Engineer: What surface of the target does this binder cover?

Analyst: A patch made mostly of loops, mixing aromatic and charged side chains, on the gammaproteobacterial tRNA threonylcarbamoyladenosine biosynthesis protein TsaE. Every structure and outcome here is computed; none is measured.

Engineer: The target sequence is: MLIRDEGQMRWLGASLIAACGSGGVITLSGNLGAGKTTLVRGALESLGVTSGVRSPTYTLIEYYELQPLSVAHLDLYRLADGEELEYLGYRDYLNSSTICLIEWPDRAPGYLDNVGLEVSIDYDIDGRRVKLLANNDWGKRIMASIKPE

The starting 75-residue minibinder is: NKFLDAAKKTVEYYLEKYKDNEELQEFLEAFLDGIEILQDLIEKDPDNEKIISFYMKEIIDAVKVLPEEVARANR

Predicted starting complex, target first:
């Protein structure tokens, strides 16, 4: 999927979050400045969060209590090791009413359970190239909503 | 780190020069944040060579695409 500008990346974020229907885990991999946080901003803006959306690089987790579904935004860039993620209480956000958006998932190999959808964002000469990989039925339903064919 | 200092100065220059270009600003702000976080990681955990090298590659890749990102902003 070719994403040509910031507006399309925000649209993708809004479309993904709208398709969730229930809590689950989405990982966001990609180059620096590729648009991971832009995607999250688009998702959160569609839910009424209008300003101050930044990646929680130092706090690791930023929680948005929203209706009908809440969002936990994670940035694992500075994670010391995967055990720190357990210590931070990541598992408390693994519930049917919370969508987890996780940047830099490669920092916690083997510690991220129940990832339903993997989003990869790479540089491309015409913008950004996005790949979606569904790992369960929840992820497959989201992908079908974005790309019916 | 001399490379990260130079990259930071370059990004800061473009942030001011192109302050009215929202799309380029978002790329440059992410780039600057990545530089600053990697500088902090090197200072606080210098022995983590594999992860430092991985994120240094991310900075290098962003430097390599910067001319194309600027060119797109000038169209």

Each substitution goes into the running best. What does F27→D, in the binder's second helix, do?

Analyst: It is predicted to bind worse. F27 lies against the target's G33 and Y123, and with aspartate no reliable pose emerges. A small, charged group is probably a poor replacement for a ring covering that surface.

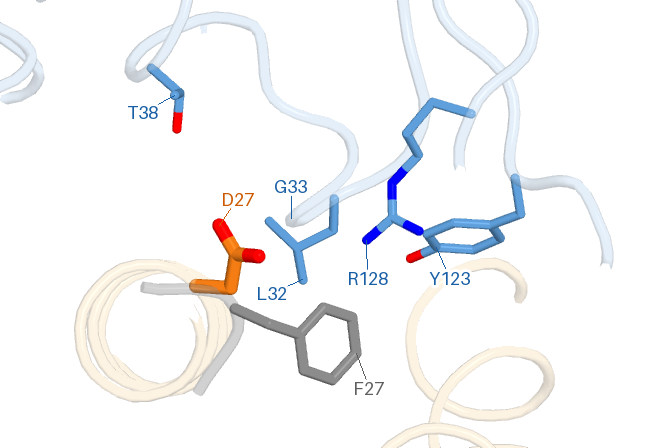
F27→D overlaid on the earlier pose, with the old side chain gray, the new one orange, and target residues including G33 and Y123 blue. In every panel, a dashed line is a polar contact in that particular model; some don't hold up in repeat predictions, and the text doesn't count them.

Engineer: And A62→I, in the third helix?

Analyst: That underperforms the start in silico. Alanine only grazes the target's Y123, and isoleucine leaves the binder's placement uncertain, perhaps because there is little room for a branched side chain.

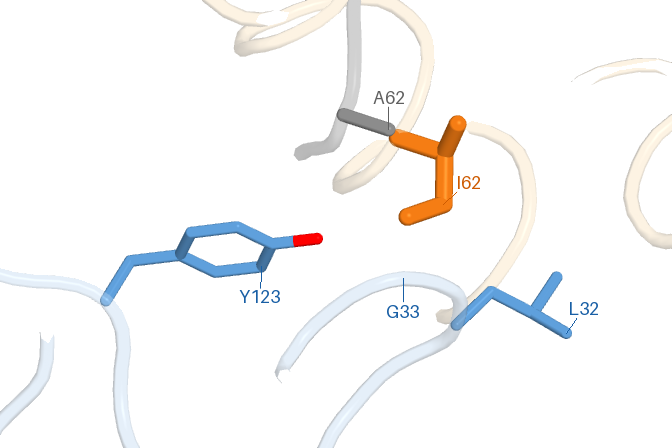
A62→I beside target L32, G33 and Y123.

Engineer: What about E26→D, in the second helix?

Analyst: It comes out far ahead in the prediction and becomes the running best. Both acids form a salt bridge with target R41 and sit near the like-charged E6, but the hydrogen bond to target T38 goes. Elsewhere, binder E22, I37 and E58 gain contacts with target R10, R78 and N31, respectively. The shorter side chain may let the whole interface settle better.

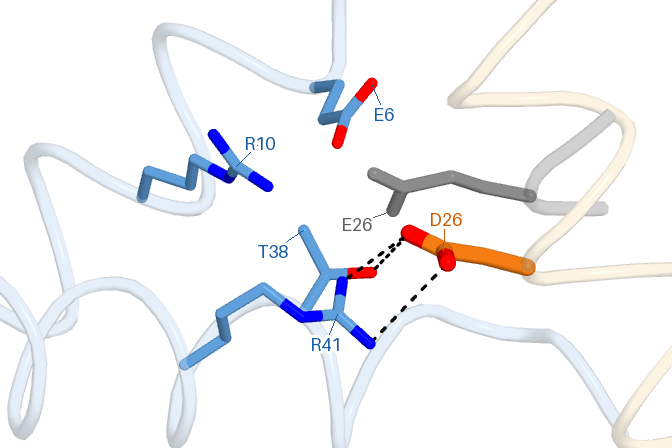
E26→D among target E6, R10, T38 and R41.

Engineer: With D26 in place, how does I51→Q in the third helix fare?

Analyst: It falls behind in the prediction. Glutamine turns a faint contact with target R107 into a hydrogen bond, but the binder shifts. Although new salt bridges form elsewhere, binder F27 loses its packing against target Y123, which may outweigh them.

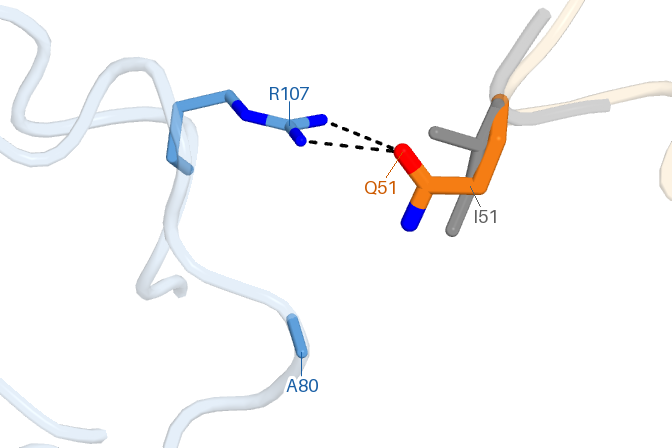
I51→Q near target A80 and R107.

Engineer: E58→K, further along that helix?

Analyst: Predicted binding is far worse. E58 hydrogen-bonds to target N31 and the backbone of L32, while resting against L32 and W104. Lysine gives no dependable pose, plausibly because its amine cannot accept hydrogen bonds as a carboxylate does.

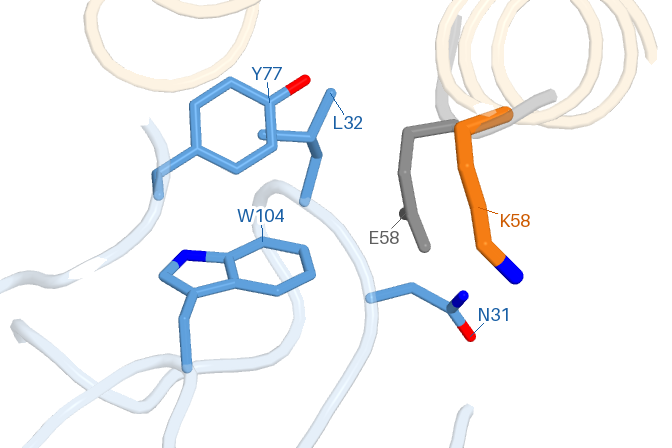
E58→K overlaid on the earlier pose, with target N31, L32 and W104.

Engineer: What about Y55→K and E58→Y together, both in the third helix?

Analyst: The pair underperforms in silico. Lysine keeps the tyrosine's packing and backbone hydrogen bond with target Y77, but replaces a hydrogen bond to target R107 with a nearby like charge. The binder's new Y58 lies against target N31 and W104 without glutamate's hydrogen bonds, and binder F54 loses contact with Y77 and W104. Neither substitution can be blamed alone.

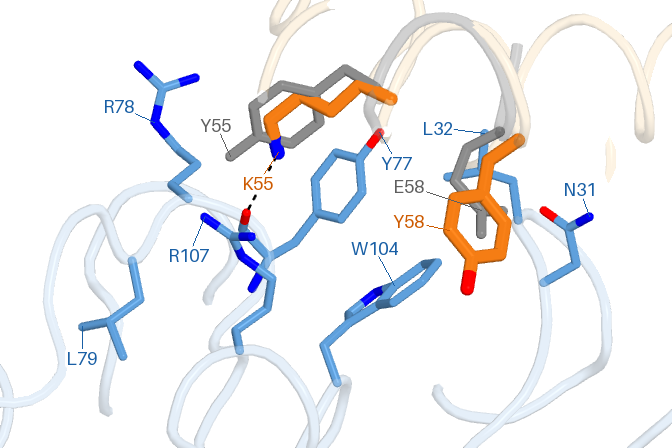
Y55→K and E58→Y with target N31, Y77, W104 and R107.

Engineer: And I37→L, in the second helix?

Analyst: This design is predicted to bind worse. Isoleucine reaches the target's Y58, Y77 and R78, whereas leucine reaches only Y77, and binder F54 slips off that same ring. The two side chains are equal in size, so the position of the branch seems to matter.

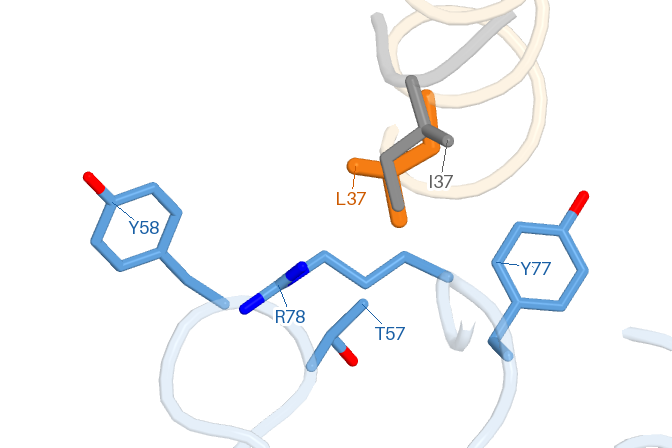
I37→L beside target Y58, Y77 and R78.

Engineer: What does E58→V do?

Analyst: It comes out far behind in the prediction, with no trustworthy pose. Valine is short and nonpolar, so it cannot supply glutamate's hydrogen bonds to the target's N31 and L32. That loss could explain the lysine result too.

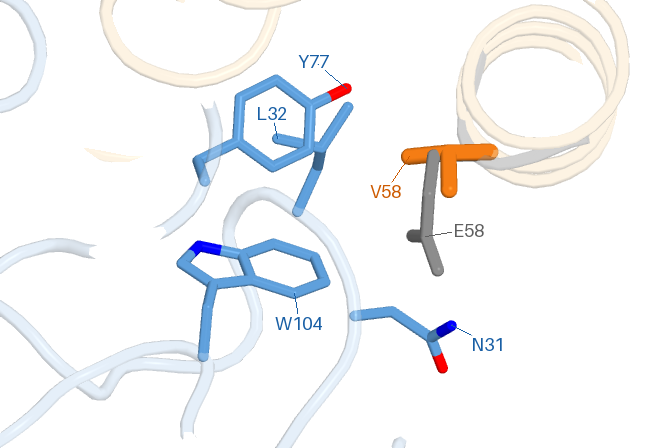
E58→V overlaid on the earlier pose, with target N31, L32 and W104.

Engineer: R72→W, near the end of the third helix?

Analyst: It underperforms by a wide margin in silico. Despite lying near the positive R128 of the target, arginine donates a hydrogen bond to the backbone of target R4. Tryptophan leaves the docking uncertain, possibly because a bulky, rigid ring cannot reproduce that reach.

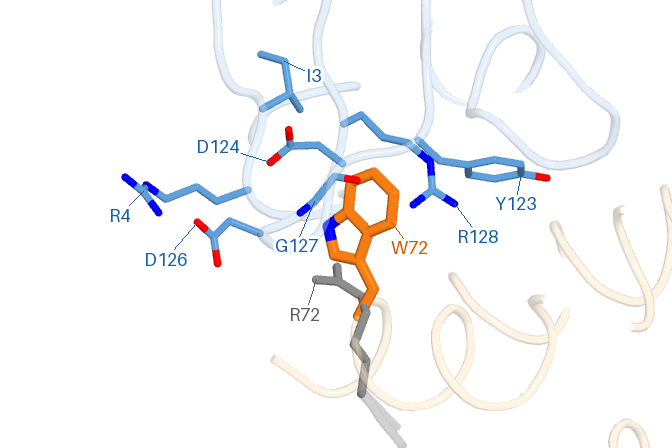
R72→W overlaid on the earlier pose, with target R4, Y123 and R128.

Engineer: How about Y55→E alone?

Analyst: The prediction puts it far behind. Tyrosine bridges target Y77 and R107, and glutamate yields no convincing pose. An acid might seem a natural partner for R107, but packing against Y77 may matter more.

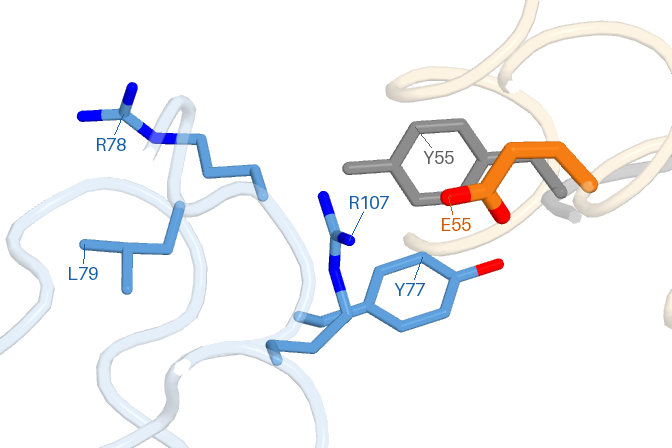
Y55→E overlaid on the earlier pose, with target Y77 and R107.

Engineer: And E23→D in the second helix, combined with Y55→H?

Analyst: This design outperforms the running best in silico, so both substitutions carry forward. D23 still touches target E6 and adds a hydrogen bond to its backbone, despite their like charges. H55 packs against and hydrogen-bonds to target Y77, giving up the bond to R107. Either substitution, or both, could account for the gain.

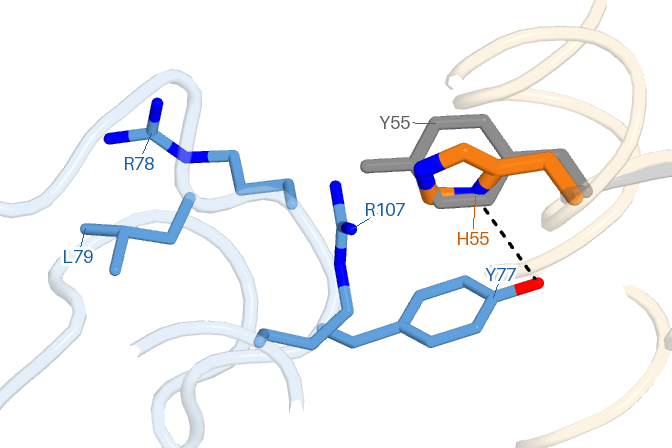
Y55→H beside target Y77, R78, L79 and R107.

Engineer: What happens with E36→R, in the second helix?

Analyst: The prediction is about level, so the running best stands. Glutamate only brushes the target's Y58, and arginine finds no lasting partner, which probably explains why reversing the charge matters so little.

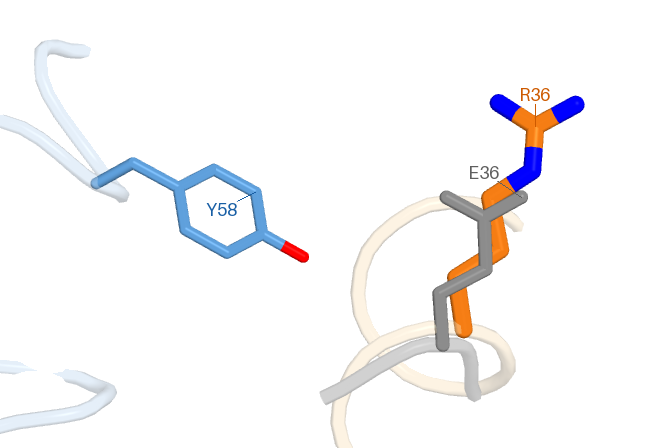
E36→R near target Y58.

Engineer: E69→D, in the third helix?

Analyst: It is predicted to bind far worse. E69 forms a salt bridge with target R128, and with aspartate the binder cannot be placed reliably. The charge is unchanged, which suggests that the bridge needs glutamate's extra length.

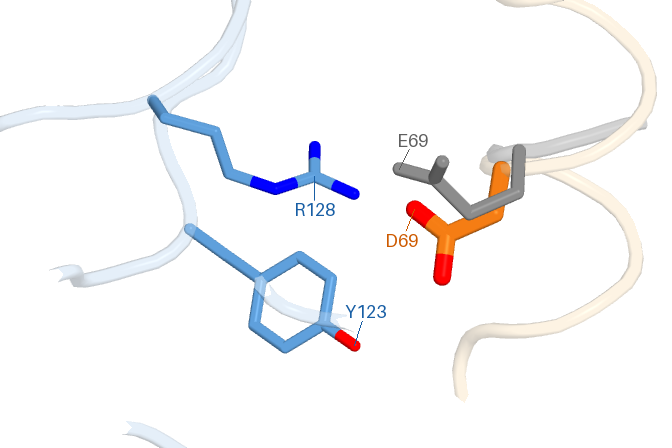
E69→D overlaid on the earlier pose, with target Y123 and R128.

Engineer: And E36→K?

Analyst: It roughly ties in silico and is not kept. Lysine, like glutamate, just skims the target's Y58, consistent with a position at the rim of the interface.

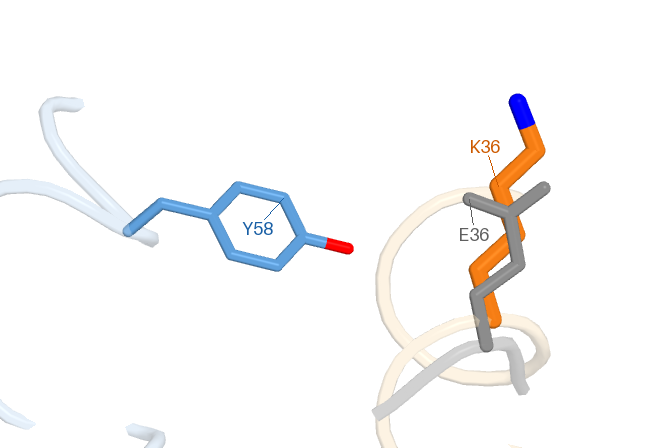
E36→K near target Y58.

Engineer: What about D26→S, in the second helix?

Analyst: It comes out ahead in the prediction and becomes the running best. In the preceding best, D26 bonds with target T38 and R41 but sits near the negative E6. Serine gives up those partners and hydrogen-bonds to E6 instead. Binder E22 and D23 gain packing against target E6 and D5, respectively, while binder I37 loses target R78. A smaller side chain and less repulsion seem to be worth more than the salt bridge.

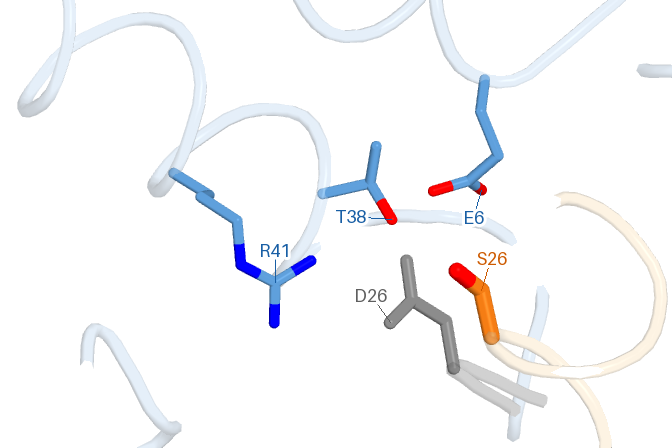
D26→S among target E6, T38 and R41.

Engineer: And I51→E, in the third helix?

Analyst: Predicted binding is about the same, so isoleucine stays. Glutamate trades glancing contacts with target L79, A80 and R107 for a salt bridge to R107, but binder H55 loses its hydrogen bond to the backbone of target Y77. The two effects may cancel.

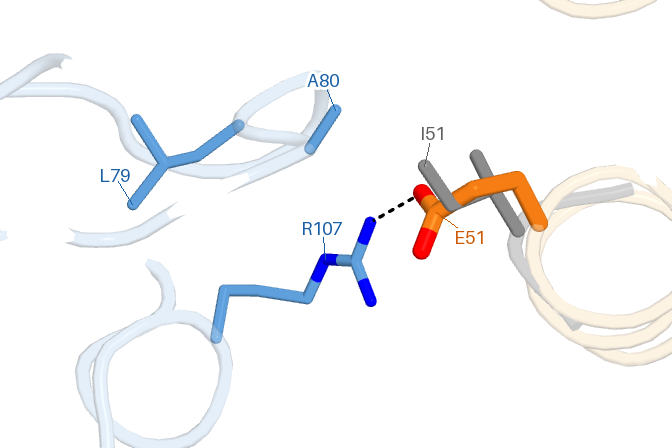
I51→E near target L79, A80 and R107.

Engineer: Which design is best overall?

Analyst: The one carrying E23→D, E26→S and Y55→H. It is predicted to bind far better than the start, with a confidently modelled interface. Its sequence is: NKFLDAAKKTVEYYLEKYKDNEDLQSFLEAFLDGIEILQDLIEKDPDNEKIISFHMKEIIDAVKVLPEEVARANR

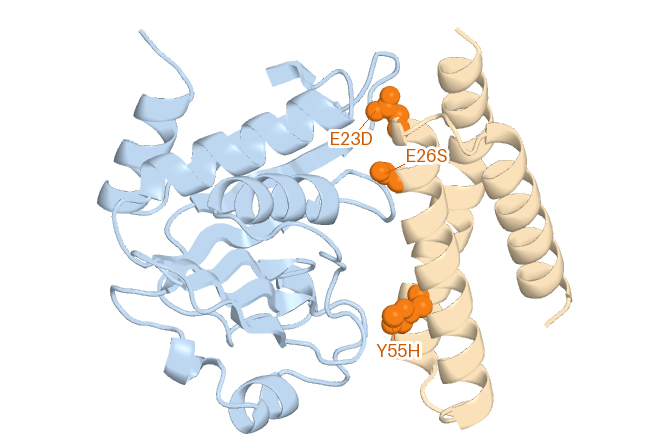
The final complex, with the target pale blue, the binder pale orange and the side chains that differ from the start as orange spheres.

Engineer: So what does this target want from a binder?

Analyst: The predictions favor phenylalanine at binder position 27, against target G33 and Y123, and isoleucine at 37, against target Y58 and Y77. Binder F54 and V65 add packing, though neither is varied here. The polar anchors appear to be glutamate at 58 for target N31 and L32, glutamate at 69 for target R128, and arginine at 72 for the backbone of target R4.

Near target E6, small, neutral serine does best at binder position 26. Position 55 seems to suit a ring that can hydrogen-bond to target Y77, although histidine's advantage is seen only alongside binder D23. Position 36 tolerates either charge, and new polar contacts from 51 bring no gain. The predictions disfavor acids at 27 or 55, extra bulk at 62, leucine at 37, tryptophan at 72, a shorter acid at 69, and loss of the carboxylate at 58.